Researcher: The target is a peptidase M12A domain-containing protein from Caenorhabditis japonica: MLPTDRSFEETMGSLIPSFYDFDQINQYYQCYDACQRAYPVAVCANGGVPNPNNCQVCNCPMGYGGDLCDQRPNDCGITLLTSNEWKKQRLTVKFNKKDAEYFTFCTSWIMGPANRSLQVTYEITSESVGQEICSYGCYLGGIEVKYMKDPRMTNDGDCCMNTPLNVTTTVNPLPVILYTDGTTLNYEISYRYI

The starting nanobody, numbered sequentially along its chain, is: QVQLVETGGGLVQAGGSLRLSCAASGSTSSIYAMGWFRQAPGKEREFVATIRWSNGETYYADSVKGRFTISRDNGKNMVYLQMHSLKPEDTAIYYCAAMRTITGPYEEDFDYWGQGTQVTVSS

Here is the predicted structure of the unmutated complex.
Amino acid sequence: MLPTDRSFEETMGSLIPSFYDFDQINQYYQCYDACQRAYPVAVCANGGVPNPNNCQVCNCPMGYGGDLCDQRPNDCGITLLTSNEWKKQRLTVKFNKKDAEYFTFCTSWIMGPANRSLQVTYEITSESVGQEICSYGCYLGGIEVKYMKDPRMTNDGDCCMNTPLNVTTTVNPLPVILYTDGTTLNYEISYRYI
Amino acid sequence: QVQLVETGGGLVQAGGSLRLSCAASGSTSSIYAMGWFRQAPGKEREFVATIRWSNGETYYADSVKGRFTISRDNGKNMVYLQMHSLKPEDTAIYYCAAMRTITGPYEEDFDYWGQGTQVTVSS
């Protein structure tokens, strides 16, 4: 199927029922059905779906933005370009009540050559309040690296001062999402392609 | 299916300015990003600048930051490279390129290439 053809059959091939409850799957197909007669209909990237109230704009999974889900969200994150050598970058999220009902998000993208895997590791720095936000489910803030091939799946966040996660993935661009409901968080990210 | 044609190359004195243009034709609806690469005599082709087609987001090589500006006109299917403060080491054949894949500006990901335009910077 060409990238511009997002028929129901092609969308079903990208959805694994075991990832979603039945209600989420029904809502996804209802959005596509509502836009079947619209002209033009958006072709959404990264697992986005046309918005039934405006079929030229997509509703995007967390970590993706723009009208077609082909852009990094417009927030405090940055784009990190890989090389075959390890690079380091400090990422920070500061809570901003004006931008958030509950969390402030800084969404960064790690990008590499299309046919390469990305390697990422990270650690919360001593400047973060590791013990204070360390909680089951990270409901006070943390970091999520979206390394799963289905961009609509969520990963557990990481908010504790533990052994760093070490990830190898074919997901590219790779979203790295920092979030907080009040505390400033700092992470050091190491990244490359292979 | 996509054809790219560069114009605007030429001879210019060091410190001068030049504007390159790239016209895209054919199946342009699939383009994710367009950009410029350059190749000096005896050297490998290197990245210069790229611009995302949909939102205008830009990336630059360190060697040209602050001196070169990439821009686009989606209505005319044009991409421009405005070059200022040119140096003799900017002498090269400049190639326009386009990519369909949502990734960073890595040369191996560009699917379509122009024939190139010569830029010569004299001292």

Modeller: Every structure and every change in binding here is computed rather than measured.

Researcher: The first step is binder threonine 103 to glycine, in CDR3, where the threonine rests against target Ala114. Is the variant predicted to hold on as well as before?

Modeller: Yes, and even better, so it becomes the reference. Gly103 only grazes target Met111. Binder Tyr32 gains contact with target Asp70, while binder Asp109 stops packing against Ala114. Glycine may permit a loop shape that a side chain hinders.

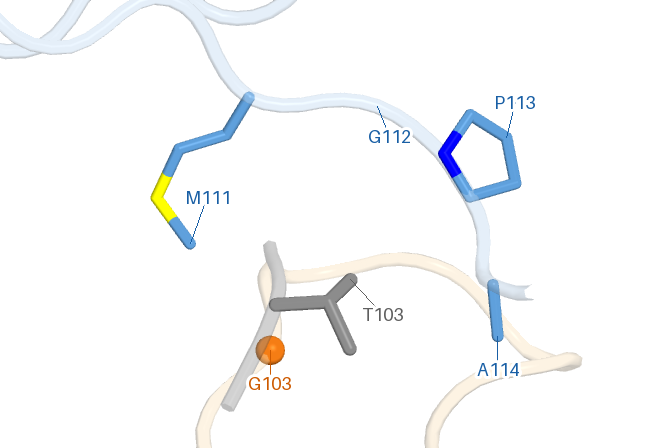
Threonine 103 to glycine near target Met111 and Ala114, with the old side chain gray, the new one orange and target residues blue. The close-ups each come from a single predicted structure, whose polar contacts are dashed; a bond that most other predictions lack is treated as absent in the text.

Researcher: Binder aspartate 109, in CDR3, touches target Pro113 and hydrogen-bonds to the backbone of Ala114. How would aspartate 109 to leucine change predicted engagement?

Modeller: It weakens engagement greatly, and the reference stays. No reliable bound arrangement emerges. Leucine's side chain cannot hydrogen-bond, so it probably removes an anchor on this target loop.

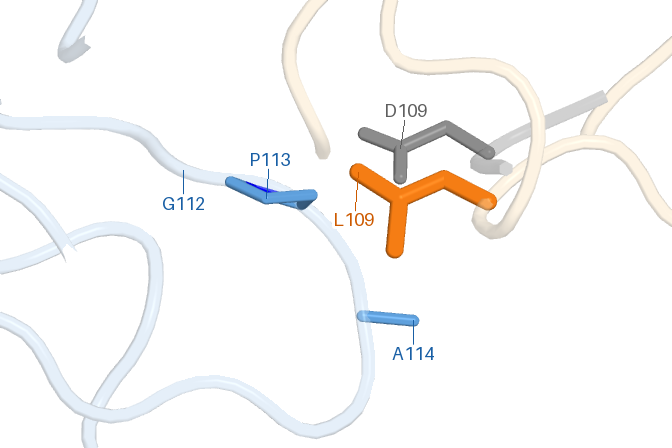
Aspartate 109 to leucine beside target Gly112, Pro113 and Ala114.

Researcher: In CDR2, binder Tyr59 lies against Leu81 on a target strand. Does tyrosine 59 to leucine sacrifice predicted binding strength?

Modeller: No, strength is roughly preserved, though the replacement is not kept. Leu59 still meets Leu81, suggesting that either hydrophobic side chain serves. The binder shifts: its Phe47 reaches Leu81, its Glu57 reaches target Gln71, and its Arg52 forms a salt bridge with target Asp70. Meanwhile, binder Tyr32 leaves Asp70 and Ile102 leaves target Pro173.

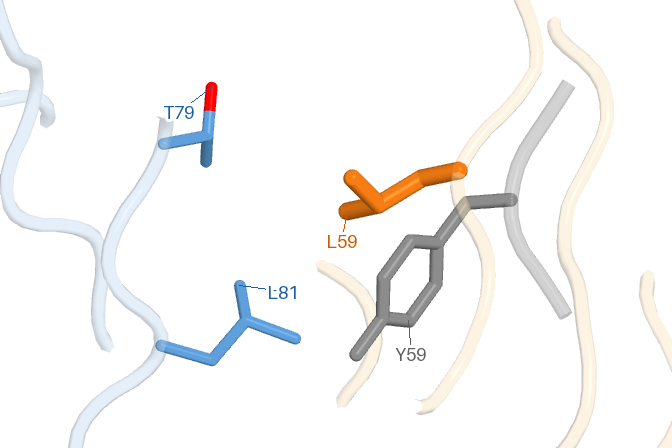
Tyrosine 59 to leucine beside target Thr79 and Leu81.

Researcher: This step combines serine 54 to tyrosine, isoleucine 102 to threonine, glycine 103 to asparagine and tyrosine 106 to isoleucine. Binder Ser54 brushes target Gln71, Gly103 brushes Met111, and Ile102 sits against Asp70, Trp109 and Pro173. Binder Tyr106 covers target Met111, Gly112 and Pro113, hydrogen-bonding to Thr82 and the backbones of Thr82 and Met111. Does predicted binding go down?

Modeller: Yes, steeply, leaving the reference unchanged. The variant has no dependable placement. Losing the tyrosine's bonds and shrinking the hydrophobic residue at 102 could both hurt, but this step cannot separate the causes.

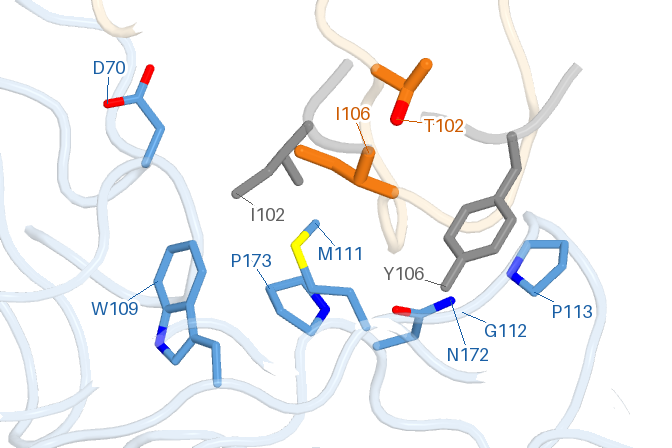
Tyrosine 106 to isoleucine and isoleucine 102 to threonine, overlaid on the earlier pose near target Asp70, Trp109, Met111 and Pro173.

Researcher: Take tyrosine 106 to lysine alone, at the CDR3 position bonded to target Thr82 and Met111. Is the hold expected to be as good as before?

Modeller: No, it is far poorer, so Tyr106 stays. The prediction finds no convincing pose. Lysine is long and can donate hydrogen bonds, but a flexible, charged chain probably substitutes badly for a flat ring lying over Met111 to Pro113.

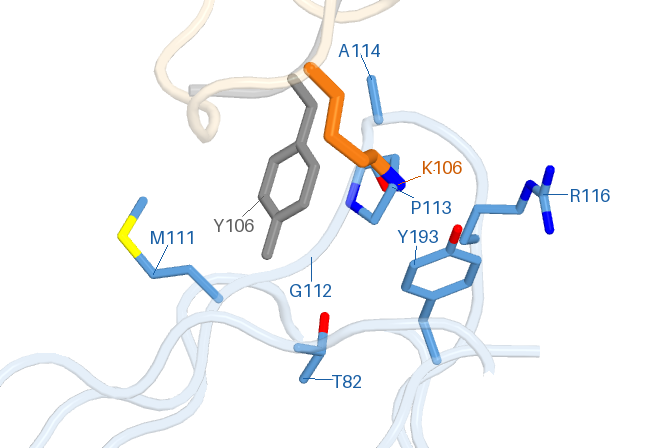
Tyrosine 106 to lysine, overlaid on the earlier pose near target Thr82, Met111 and Pro113.

Researcher: Binder Gly104, in CDR3, makes only glancing contact with target Met111. What would glycine 104 to tryptophan do to modelled engagement?

Modeller: It weakens engagement, and we keep glycine. Trp104 does lie against target Met111 and Pro173 and hydrogen-bonds to Asn172. The binder moves, however, bringing its Arg52 onto target Asp70 and its Asp109 against Ala114, while its Tyr32 loses Asp70 and Ile102 loses Pro173. A side chain here probably disturbs the loop's fit more than new contacts can repay.

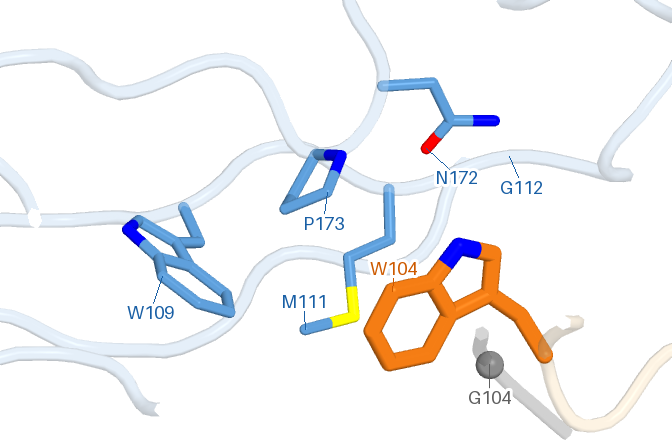
Glycine 104 to tryptophan among target Trp109, Met111, Asn172 and Pro173.

Researcher: Tyrosine 106 to histidine puts a different ring where the binder bonds to target Thr82 and covers Met111 to Pro113. Does that cost predicted strength?

Modeller: Yes, a great deal, and the reference stands. The complex becomes too uncertain to describe. Histidine is aromatic but shorter, and presumably cannot reach the partners of tyrosine's hydroxyl while covering the same surface.

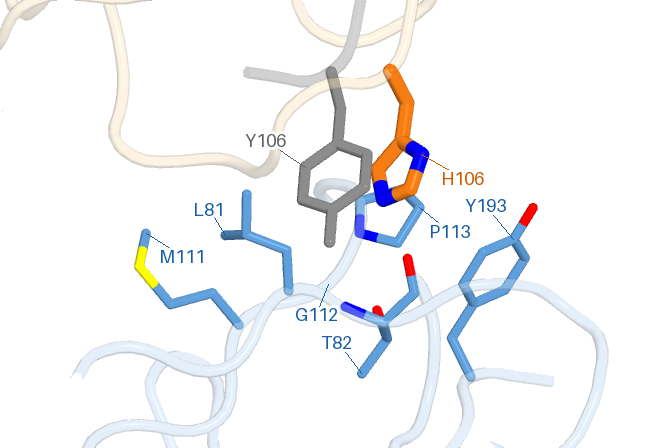
Tyrosine 106 to histidine near target Thr82, Met111, Gly112 and Pro113.

Researcher: Tyrosine 106 to threonine retains a hydroxyl at that same contact with target Thr82 and Met111. Does computed binding fall?

Modeller: Yes, it falls sharply, so this replacement is dropped. No trustworthy pose remains. Threonine holds its hydroxyl close to the backbone, which suggests that the site needs both the polar tip and the ring that positions it.

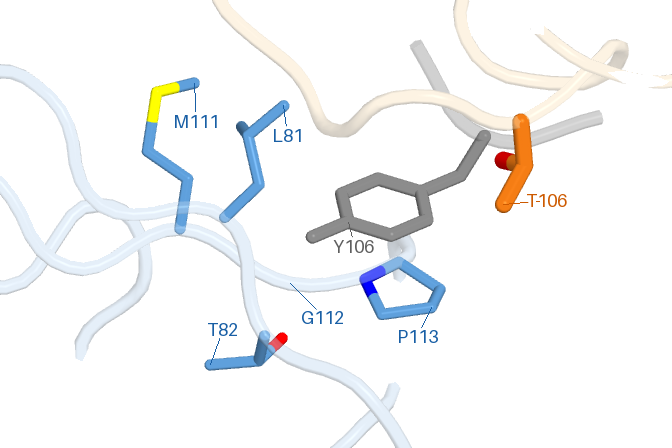
Tyrosine 106 to threonine near target Leu81, Thr82 and Met111.

Researcher: With glycine 104 to valine, at the binder position that skims target Met111, is the predicted grip as good as before?

Modeller: No, it is much worse, and Gly104 remains. The binder has no well-defined placement. Valine is smaller than tryptophan yet fares worse, so bulk alone is no explanation. The loop may need backbone angles that glycine adopts easily and branched valine resists.

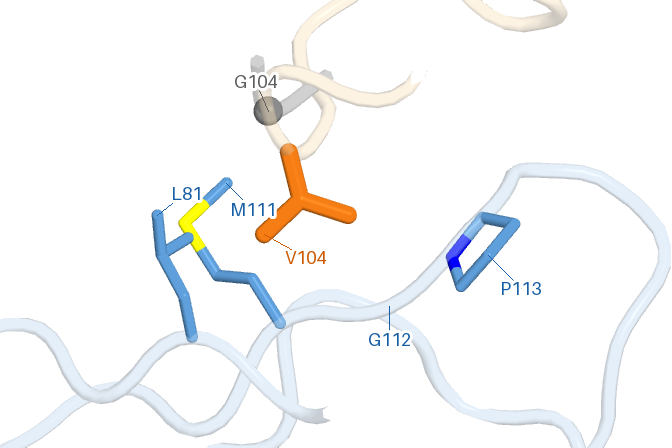
Glycine 104 to valine near target Leu81, Met111 and Pro113.

Researcher: Binder Pro105, in CDR3, presses against target Leu81. How would proline 105 to serine affect expected engagement?

Modeller: It weakens engagement severely, so proline stays. No credible bound structure appears. Serine is a poor partner for leucine, and it probably also loosens the backbone that presents binder Tyr106.

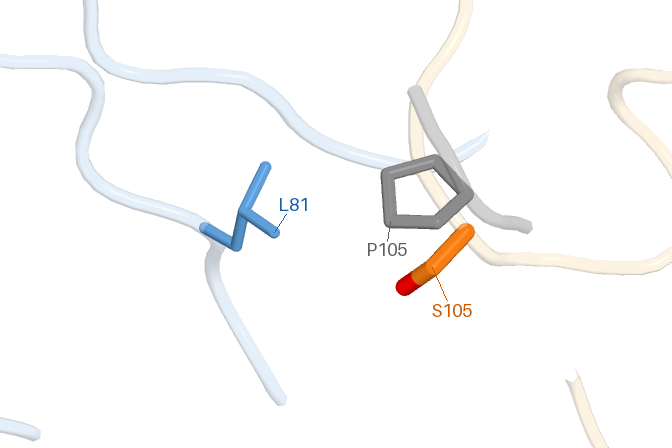
Proline 105 to serine, overlaid on the earlier pose beside target Leu81.

Researcher: Consider serine 54 to asparagine, asparagine 55 to glutamate, glycine 104 to methionine and aspartate 109 to glycine together. Binder Ser54 and Asn55 lightly touch target Gln71, Gly104 skims Met111, and Asp109 contacts Pro113 and bonds to Ala114's backbone. Is predicted strength sacrificed?

Modeller: Yes, heavily, and none is carried forward. The pose is unresolved. Earlier single replacements make positions 104 and 109 plausible causes, but these particular substitutions are not isolated.

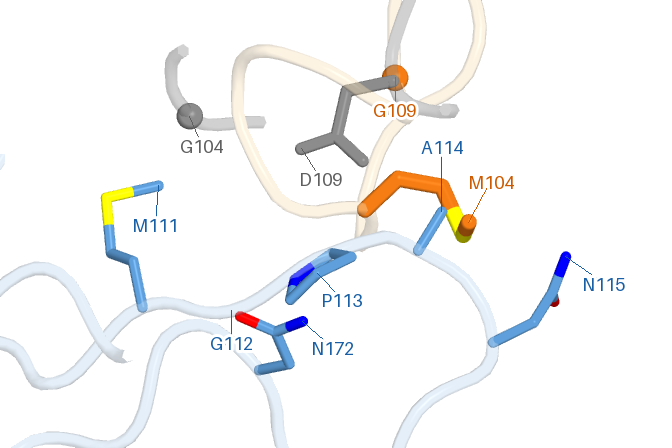
Aspartate 109 to glycine and glycine 104 to methionine, overlaid on the earlier pose near target Met111, Pro113 and Ala114.

Researcher: Binder Ile102, in CDR3, nestles against target Asp70, Trp109 and Pro173. After isoleucine 102 to phenylalanine, does modelled binding go down?

Modeller: No, it goes up, making this the reference. Phe102 keeps the same partners, and its broad ring probably fits the tryptophan and proline better. Binder Arg52 gains a salt bridge with target Asp70, binder Tyr32 moves its hydrogen bond from that residue's backbone to its side chain, and binder Tyr106 reaches target Leu81.

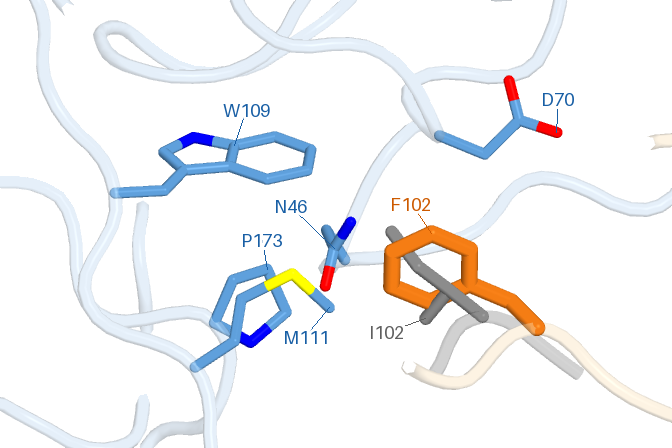
Isoleucine 102 to phenylalanine among target Asn46, Asp70, Trp109 and Pro173.

Researcher: This step joins tyrosine 32 to tryptophan, arginine 52 to tyrosine, asparagine 55 to serine and glutamate 108 to isoleucine. Binder Tyr32, in CDR1, and Arg52 both bond to target Asp70, while Asn55 brushes Gln71. Binder Glu108, in CDR3, touches target Pro113 and forms a salt bridge with Arg116. Is the variant predicted to hold on as well?

Modeller: Yes, and far better, so all four enter the reference. Trp32 spreads over target Val43, Cys44, Ala45, Leu68 and Asp70. Tyr52 only grazes Met111, Ser55 rests against Gln71, and Ile108 meets Pro113 and Ala114. Binder Ser54 now hydrogen-bonds to Asp70 and Gln71, and Tyr59 reaches Thr79, though Tyr106 leaves Leu81. Wider hydrophobic contact and new hydrogen bonds plausibly outweigh the lost salt bridges, but no single replacement can take the credit.

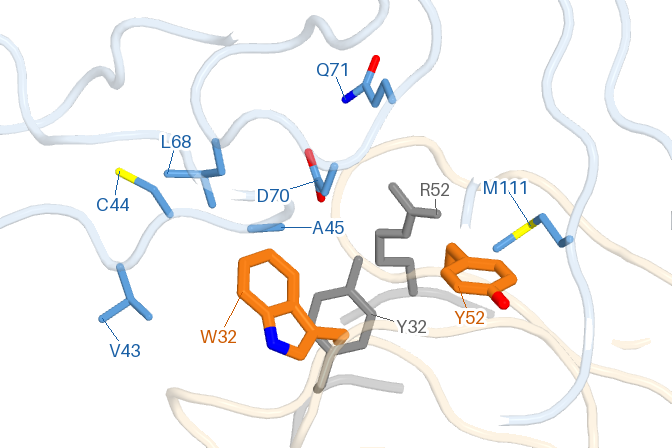
Tyrosine 32 to tryptophan and arginine 52 to tyrosine near target Val43, Ala45, Leu68, Asp70 and Met111.

Researcher: Binder Gly103 still has just a light touch on target Met111. How would glycine 103 to serine alter predicted engagement?

Modeller: It weakens engagement drastically, and glycine stays. The binder cannot be placed with confidence. So little contact hardly explains this; as with the original threonine, a side chain may interfere with the loop's preferred shape.

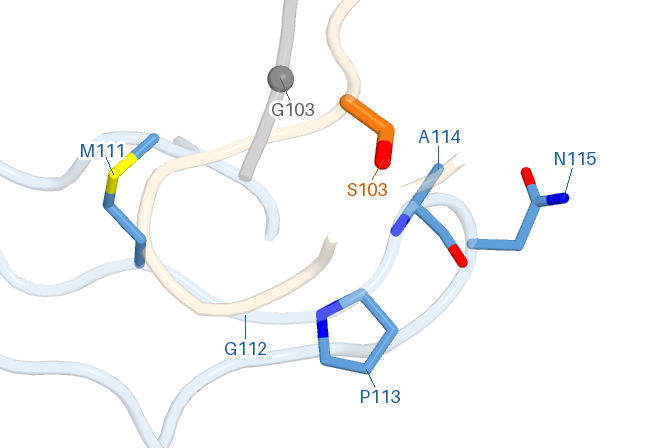
Glycine 103 to serine, overlaid on the earlier pose near target Met111, Pro113 and Ala114.

Researcher: Now take tryptophan 32 to glutamine, tyrosine 59 to glutamate, glycine 103 to arginine and tyrosine 106 to arginine. Binder Trp32 covers the target patch around Val43 and Leu68, Tyr59 meets Thr79 and Leu81, Gly103 skims Met111, and Tyr106 bonds to Thr82 and Met111. Do these sacrifice computed strength?

Modeller: Yes, by a wide margin, so the reference holds. No reliable complex is predicted. Polar or charged chains replace three aromatic contacts and a sensitive glycine, and their separate effects are unknown.

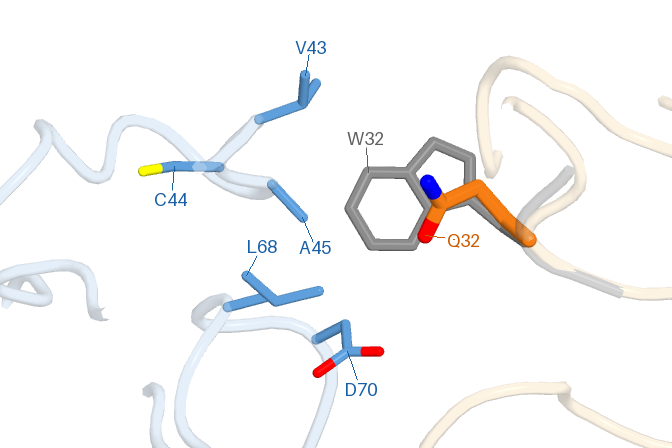
Tryptophan 32 to glutamine, overlaid on the earlier pose near target Val43, Ala45, Leu68 and Asp70.

Researcher: Which design is best overall?

Modeller: The one carrying Trp32, Tyr52, Ser55, Phe102, Gly103 and Ile108. It has a confidently modelled interface and is predicted to bind far better than the start: QVQLVETGGGLVQAGGSLRLSCAASGSTSSIWAMGWFRQAPGKEREFVATIYWSSGETYYADSVKGRFTISRDNGKNMVYLQMHSLKPEDTAIYYCAAMRTFGGPYEIDFDYWGQGTQVTVSS

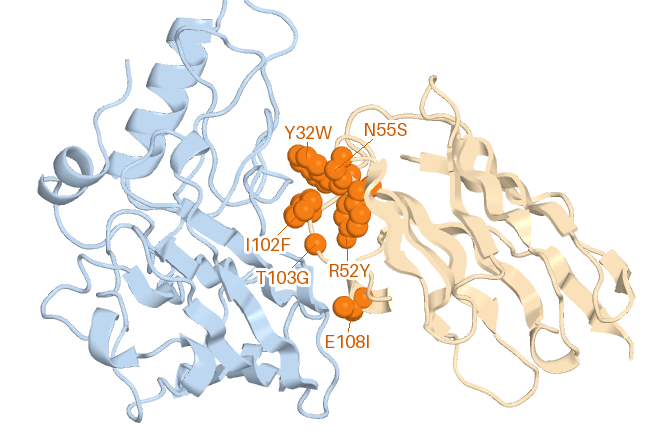
The final complex, with the target pale blue, the binder pale orange and side chains that differ from the start as orange spheres.

Researcher: What does this target want from a binder?

Modeller: The predictions favor a CDR3 with phenylalanine at 102 against target Trp109 and Pro173, glycines at 103 and 104, and proline at 105 against Leu81. They favor tyrosine at 106 for its ring and its bonds to Thr82 and Met111, and aspartate at 109 for the bond to Ala114's backbone.

Around that core, they favor, as a group, tryptophan at 32 on the target's Val43 and Leu68 patch, tyrosine at 52, serines at 54 and 55 by Asp70 and Gln71, and isoleucine at 108 against Pro113. Position 59 accepts tyrosine or leucine where compared, and the starting salt bridge to Arg116 appears dispensable. The predictions argue against adding side chains at 103 or 104, loosening Pro105, removing Asp109's hydrogen bond, or imitating Tyr106 with only a smaller ring, a hydroxyl or a long charged chain.